Scientist: What is the target, and where does the binder sit?

Colleague: It is YmcA, a Bacillaceae regulator of sporulation, competence and biofilm development. The site is a largely helical, hydrophobic surface bordered by polar and charged residues, met by the second and third helices of a 92-residue minibinder.

Scientist: The target sequence is: MAYSKEEILNKVEEITNRLDQLEEVERYKALEARLNENQKVKDLIEEIKKLQKQAVNLQAYGKVNAVKEIDQKIDAIQAEIDAIPIVDEFKSTQVVVNDLLQTLMSNIDVKVNEKFRAIE

The starting binder, our first parent sequence, is: DDEIDRLLEEAERLYRRYSRRARRVIALAPILGFLEAFRILLAILFLFLKKADAIAERISRRPDPRRADRAIRRVQRRFQEIIQEIRDFLRQ

The predicted pose of the binder on its target:
């Protein structure tokens, strides 16, 4: 029986809800919330968002020099964000969460490779 | 077998659509939040897997086993490419 689109999305939500219950993910989300309440950070992130949209569009049109210029502006804003003390604590929790997510992706990769090998 | 070629073309169209969507989500991760971006990427991956698996199943039923096997490996490679994009995203 083929799974519906809705059933797949429900399974993704189930997995991410289990991740949300881990202490490491809870701490990450708490720090993310505190960071998002910082008006200076919100303004800088909004500017990065605008620049990212511009870079993607220009890259689709092959405007290499314009993309490089926008990437330089993004790097400067990122450096300004990185200088904010709460951001450093947030980044350390992000590393821990990234390791958990990498393990999940490795497990998915293994299971998928087994599935395609069985089809052979 | 014209059916295998048609199924491969269908799989390639799906790969391009889902790969483009995944890259767009990765580019927006600073805005969406890292965990939200990952949630969306996982949904993209599983939706692609569902459709790619259905195509691979149809390919496996074709009468030319050597061509069917080669075609299934191409489908698998496209899926592995999306997995790799997500893993690269997590490495940054």
């Amino acid at each position: 029986m083929a799974y519906s689109k809705e059933e797949i999305l429900n399974k993704v939500e189930e997995i991410t809800n289990r991740l949300d219950q881990l202490e490491e993910v809870e701490r990450y989300k708490a720090l993310e919330a505190r960071l998002n309440e910082n008006q200076k950070v919100k303004d800088l992130i909004e500017e990065i968002k605008k620049l990212q949209k511009q870079a993607v569009n220009l890259q689709a049109y092959g405007k290499v020099n314009a993309v490089k210029e926008i990437d330089q502006k993004i790097d400067a804003i990122q450096a300004e964000i990185d200088a904010i003390p709460i951001v450093d604590e947030f980044k350390s929790t992000q590393v821990v969460v990234n390791d958990l997510l990498q393990t999940l992706m490795s497990n998915i990769d293994v299971k998928v490779n087994e599935k395609f090998r069985a089809i052979e | 077998d014209d059916e295998i070629d048609r199924l491969l073309e269908e799989a390639e169209r799906l790969y391009r659509r889902y790969s483009r969507r995944a890259r767009r989500v990765i580019a927006l991760a600073p805005i969406l939040g890292f965990l939200e971006a990952f949630r969306i990427l996982l949904a993209i991956l599983f939706l692609f897997l569902k459709k790619a698996d259905a195509i691979a199943e149809r390919i496996s039923r074709r009468p030319d086993p050597r061509r069917a096997d080669r075609a299934i490996r191409r489908v698998q490679r496209r899926f592995q490419e999306i997995i790799q994009e997500i893993r690269d995203f997590l490495r940054q």

How are variants judged?

Colleague: Each is compared with the parent sequence, the best so far. All structures are modelled, and the effects on binding are computed from them rather than measured.

Scientist: What about leucine in place of binder Phe38, which rests against target Leu101, Leu104 and Met105?

Colleague: Predicted affinity falls, and the binder has no reliable placement. Leucine probably fills this hydrophobic patch less fully.

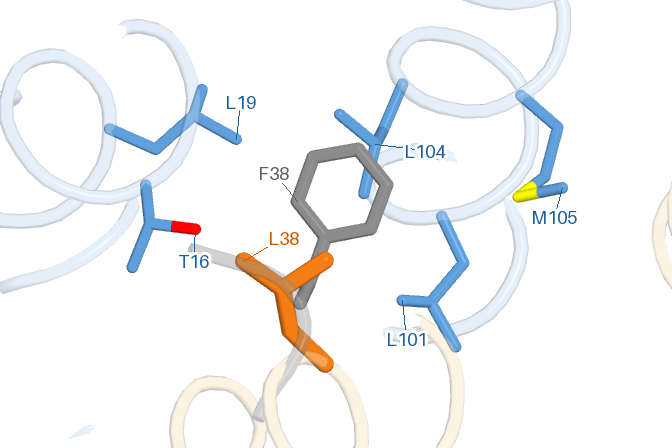
Leucine (orange) in place of binder Phe38 (gray), with target Leu101, Leu104 and Met105 (blue). Only one of the repeated predictions is pictured each time, with dashes for its possible hydrogen bonds; the text goes by what most predictions agree on, which may be fewer bonds.

Scientist: Binder Leu90 touches target Leu101 and Gln102, with a backbone hydrogen bond to Asn98. And alanine in its place?

Colleague: That is predicted to diminish binding. The pose is uncertain, but a lone methyl group likely cannot match leucine's packing.

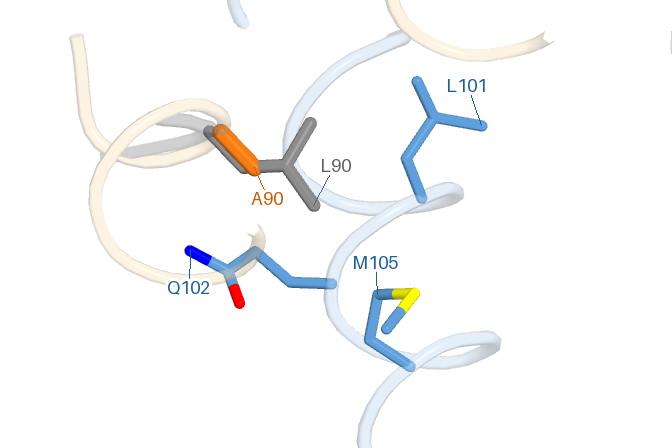
Alanine in place of binder Leu90, overlaid on the parent pose, with target Leu101, Gln102 and Met105.

Scientist: And glutamate in place of Gly33, a binder loop residue grazing target Glu32?

Colleague: Predicted affinity falls, with no dependable pose. The two acids may repel, or the loop may need glycine's flexibility.

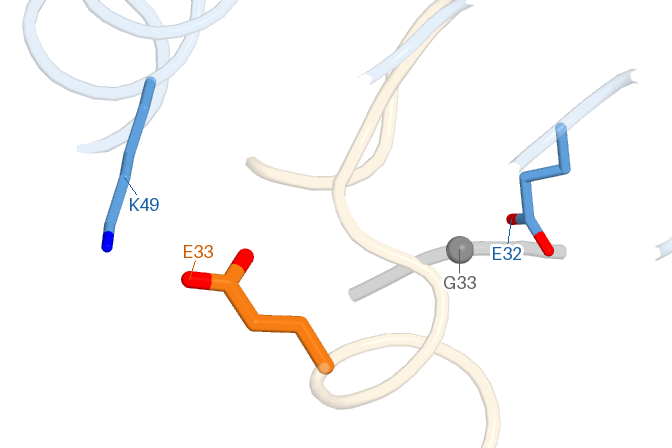
Glutamate in place of binder Gly33, overlaid on the parent pose, with target Glu32 and Lys49.

Scientist: Take glutamine in place of binder Ala27 plus asparagine in place of Gln76. Ala27 lacks lasting target contacts, while Gln76 hydrogen-bonds to target Asn113 and touches Phe116.

Colleague: Predicted affinity is about unchanged, so neither edit is kept. Asn76 preserves both contacts, plausibly because it is also an amide. Gln27 only brushes target Gln78, and binder Gln80 adds a hydrogen bond to target Asp109.

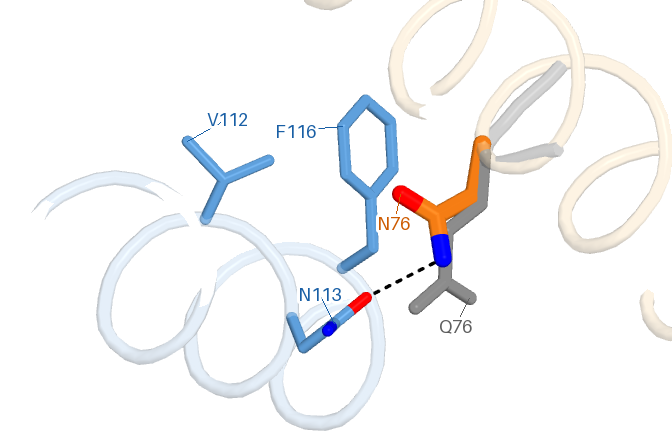
Asparagine in place of binder Gln76, overlaid in the variant's pose, with target Asn113 and Phe116.

Scientist: What about lysine in place of binder Arg39, which lies against target Thr16?

Colleague: Predicted affinity rises, and Lys39 enters the parent sequence. It keeps that contact and forms a salt bridge with target Asp20, while binder Leu47 reaches target Leu9. The shorter side chain may position its charge better.

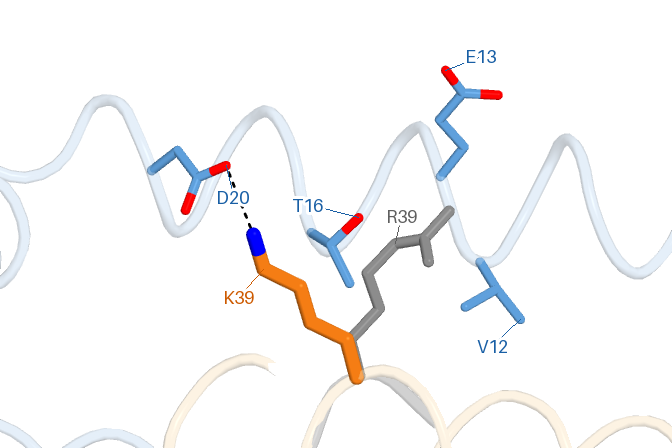
Lysine in place of binder Arg39, with target Thr16 and Asp20.

Scientist: And proline in place of binder Phe79, which contacts target Val112?

Colleague: It is predicted to diminish binding. The pose shifts: Pro79 meets target Phe116, and losses include the hydrogen bond from binder Gln76 to target Asn113. Proline probably distorts the third helix.

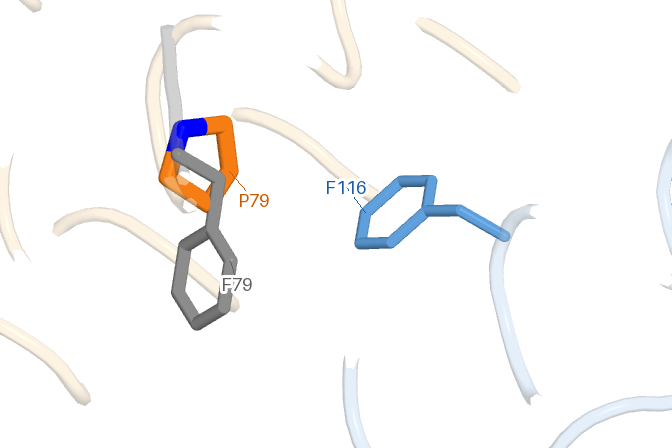
Proline in place of binder Phe79, overlaid in the variant's pose, with target Phe116.

Scientist: With Lys39 present, what does leucine in place of binder Phe38 do? The ring still meets target Leu101, Leu104 and Met105.

Colleague: Predicted affinity falls sharply, and no trustworthy pose emerges. Lys39 apparently cannot make up for the missing ring.

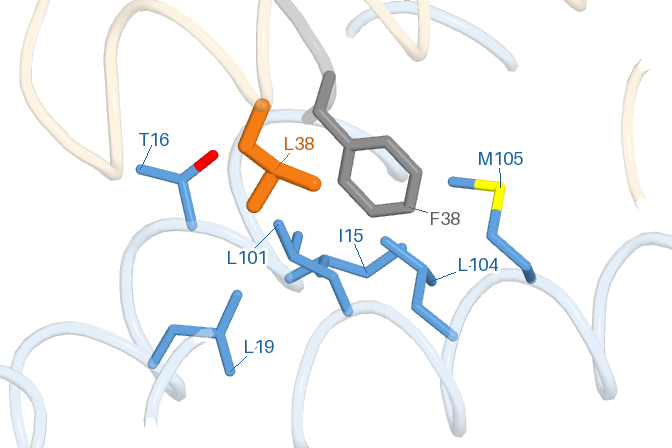
Leucine in place of binder Phe38, with target Ile15, Leu19, Leu101, Leu104 and Met105.

Scientist: Binder Phe46 sits against target Val12, Ile15 and Ile108. What about isoleucine in its place?

Colleague: Predicted affinity falls. Ile46 retains only Val12, and binder Leu42 and Leu47 also lose contacts. The ring's reach seems necessary to span the target's helices.

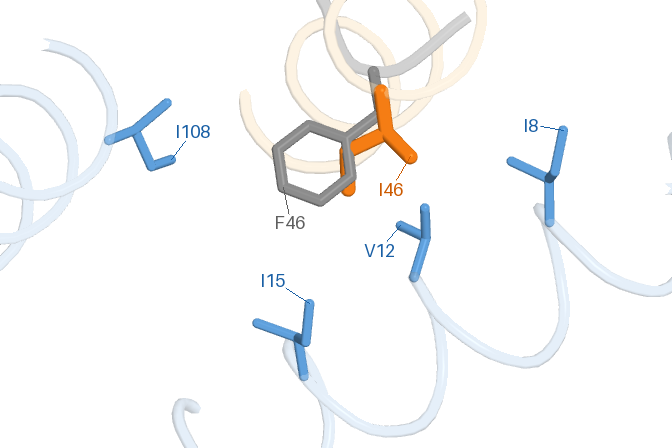
Isoleucine in place of binder Phe46, with target Val12, Ile15 and Ile108.

Scientist: And isoleucine in place of binder Phe38, against target Leu101, Leu104 and Met105?

Colleague: That is predicted to diminish binding greatly, leaving the placement unresolved. Isoleucine and leucine are both hydrophobic, so the ring's size or flatness probably matters.

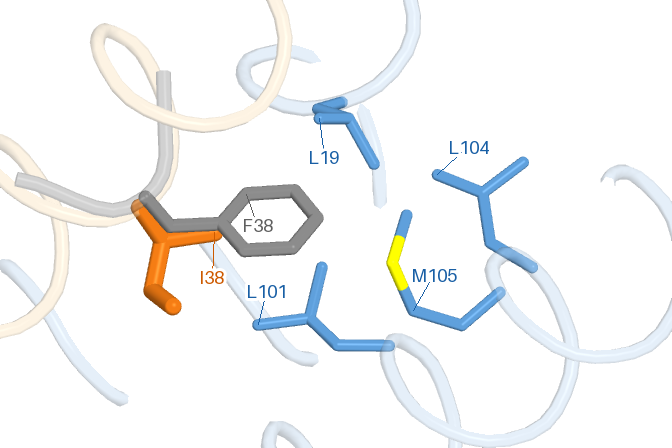
Isoleucine in place of binder Phe38, with target Leu101, Leu104 and Met105.

Scientist: What about arginine in place of binder Leu45, which touches target Ile108?

Colleague: Predicted affinity falls steeply. No pose is reliable, but a charge would likely be costly in such nonpolar surroundings.

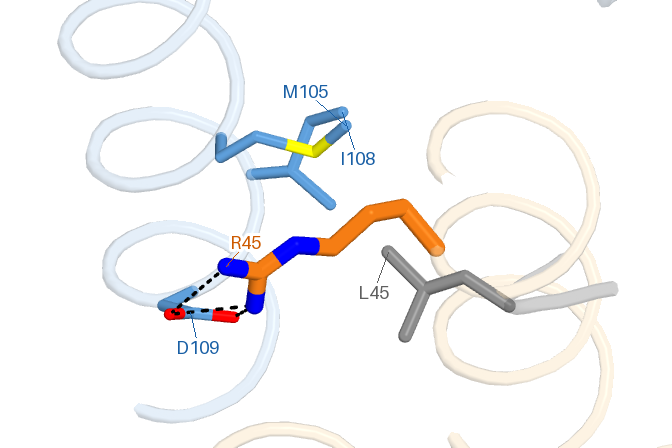
Arginine in place of binder Leu45, with target Met105, Ile108 and Asp109.

Scientist: And arginine in place of binder Asp69, which lies near target Glu120?

Colleague: This is predicted to boost binding, and Arg69 joins Lys39 in the parent sequence. It rests against Glu120, though binder Ala43 and Leu47 lose contact with target Val12 and Lys5, respectively. Relief of repulsion between the acids is the likely benefit.

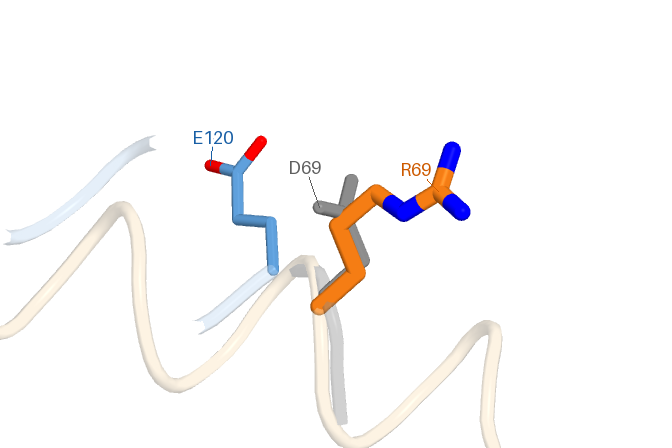
Arginine in place of binder Asp69, with target Glu120.

Scientist: Binder Leu47 now contacts target Ile8 and Leu9. What does proline do in its place?

Colleague: Predicted affinity falls a long way, with no settled pose. Proline probably disrupts the second helix while removing hydrophobic contact.

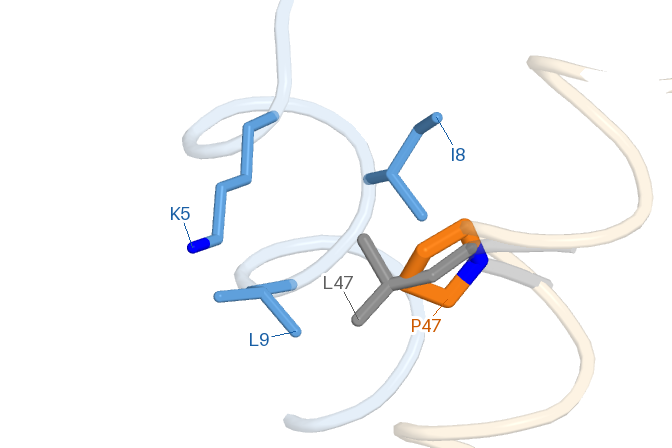
Proline in place of binder Leu47, overlaid on the parent pose, with target Lys5, Ile8 and Leu9.

Scientist: And tyrosine in place of binder Leu90, which meets target Asn98, Leu101 and Gln102?

Colleague: It is predicted to diminish binding severely. Tyr90 keeps only Leu101, and contacts rearrange elsewhere: binder Phe34 leaves target Leu101, and binder Leu28 reaches target Gln52. Given the alanine result, this spot seems to suit leucine's intermediate size.

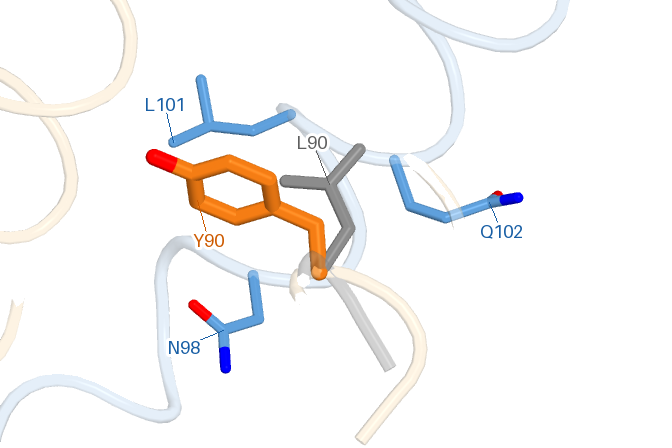
Tyrosine in place of binder Leu90, overlaid in the variant's pose, with target Asn98, Leu101 and Gln102.

Scientist: What about glutamine in place of binder Leu45, which now only skims target Met105 and Ile108?

Colleague: Predicted affinity falls sharply. Gln45 skims the same residues, and binder Ala43 and Leu47 regain their lost contacts, so contacts do not explain it. As with arginine, polarity may be the trouble, perhaps for the binder's own fold.

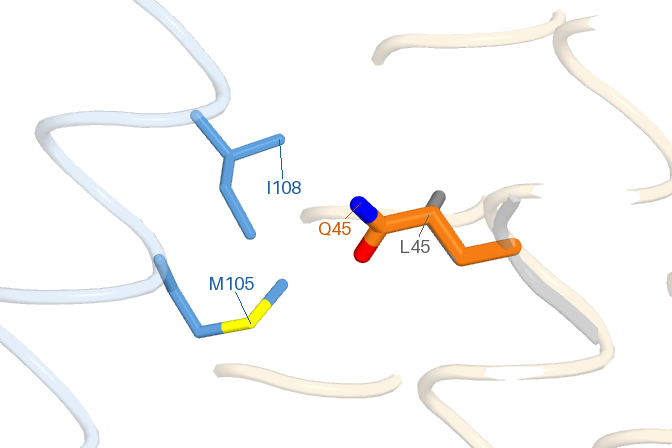
Glutamine in place of binder Leu45, with target Met105 and Ile108.

Scientist: And leucine in place of binder Arg91, which grazes target Gln102?

Colleague: Predicted affinity holds about level, and the parent sequence stays. Leu91 makes the same marginal contact, suggesting a peripheral position.

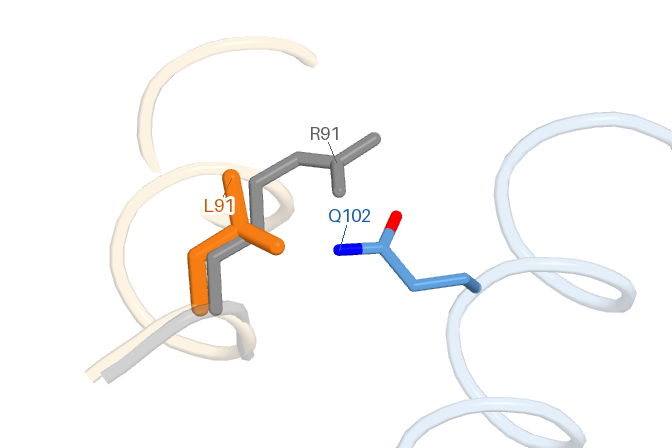
Leucine in place of binder Arg91, with target Gln102.

Scientist: What about arginine in place of binder Gln76, which hydrogen-bonds to target Asn113 and touches Phe116?

Colleague: Predicted binding is much the same, so the edit is not kept. Arg76 touches both without the hydrogen bond and nears the like charge of target Arg117. Target Glu120 gains contact with binder Ile72 but loses its salt bridge to binder Arg73, so the changes may cancel.

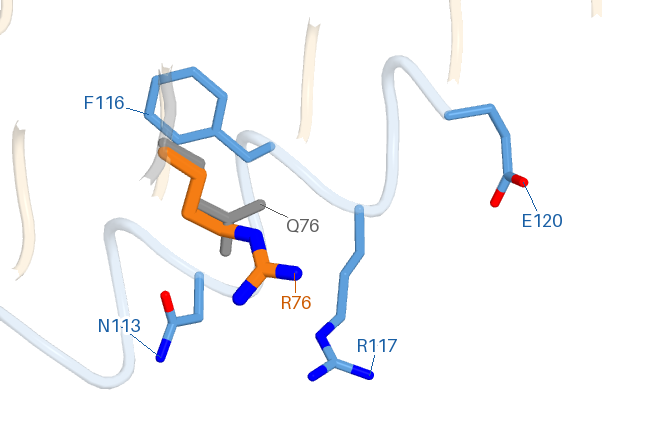
Arginine in place of binder Gln76, with target Asn113, Phe116, Arg117 and Glu120.

Scientist: Take phenylalanine in place of binder Leu45 plus isoleucine in place of Arg87. Leu45 skims target Met105 and Ile108, while Arg87 hydrogen-bonds to target Gln102 and touches Met105.

Colleague: Together they are predicted to diminish binding. Phe45 settles against Ile108, while Ile87 keeps only Met105. Losing the bonds to Gln102 may be responsible, but neither edit appears alone.

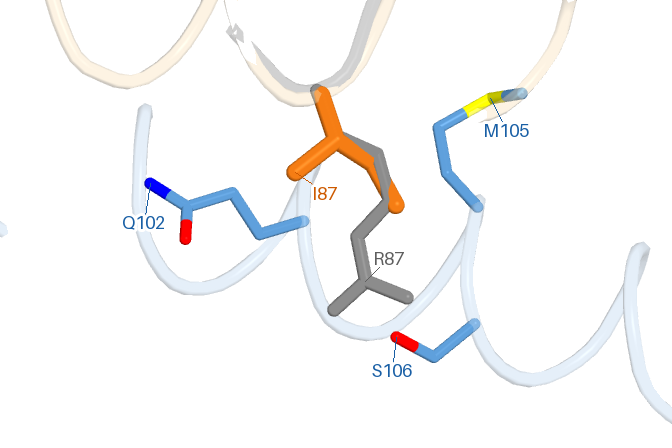
Isoleucine in place of binder Arg87, with target Gln102, Met105 and Ser106.

Scientist: And asparagine in place of binder Lys50 plus phenylalanine in place of Asp53? Lys50 touches target Tyr3, Ser4 and Ile8, and Asp53 touches target Met1 and Lys115.

Colleague: Predicted affinity rises, and both edits are kept. Asn50 hydrogen-bonds to the backbone of target Tyr3, and Phe53 lies against target Lys115, Phe116 and Ile119. Binder Ala56 also reaches target Ile119, and binder Glu57 hydrogen-bonds to the backbone of target Met1. Added packing and hydrogen bonding may both help, though the edits' shares cannot be separated.

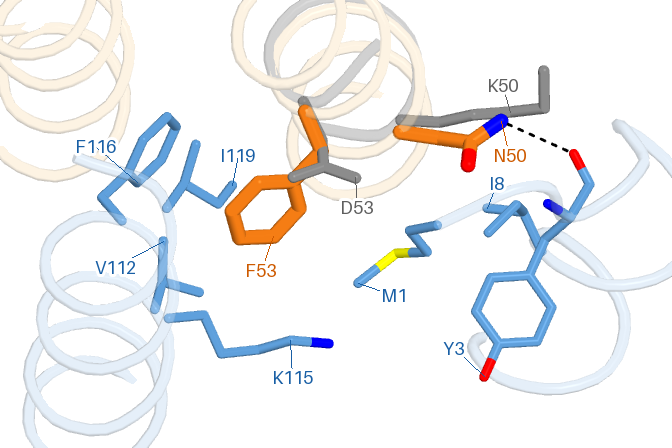
Asparagine and phenylalanine in place of binder Lys50 and Asp53, with target Tyr3, Lys115, Phe116 and Ile119.

Scientist: Which design comes out best overall?

Colleague: The one carrying Lys39, Asn50, Phe53 and Arg69, with a confidently modelled interface and predicted binding far better than the start's. Its sequence is: DDEIDRLLEEAERLYRRYSRRARRVIALAPILGFLEAFKILLAILFLFLNKAFAIAERISRRPDPRRARRAIRRVQRRFQEIIQEIRDFLRQ

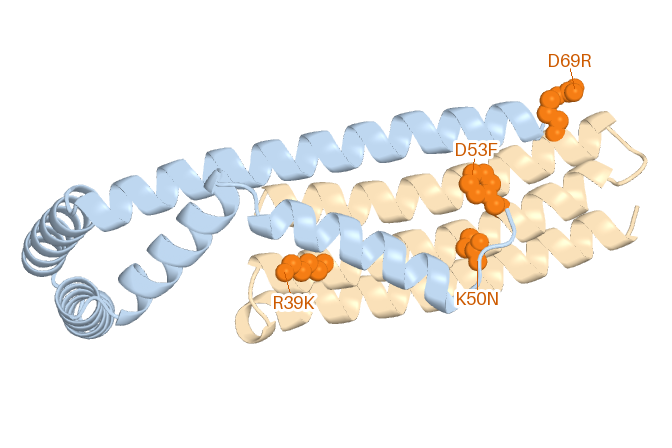
The final complex, with the target pale blue, the binder pale orange and side chains differing from the start as orange spheres.

Scientist: So what does this target want from a binder?

Colleague: The predictions favor a hydrophobic center: phenylalanine at binder position 38 against target Leu101, Leu104 and Met105, another at binder position 46 against target Val12, Ile15 and Ile108, and leucine at binder positions 45, 47 and 90. Around it, they favor Lys39 beside target Asp20, Arg69 beside target Glu120, the Asn50 and Phe53 pair facing the target's chain ends, and possibly Arg87 for target Gln102.

Binder positions 27, 76 and 91 appear more tolerant. Elsewhere on the binder, the predictions argue against smaller aliphatic residues at 38 or 46, polar ones at 45, much smaller or larger ones at 90, glutamate at 33, and proline within the contacting helices.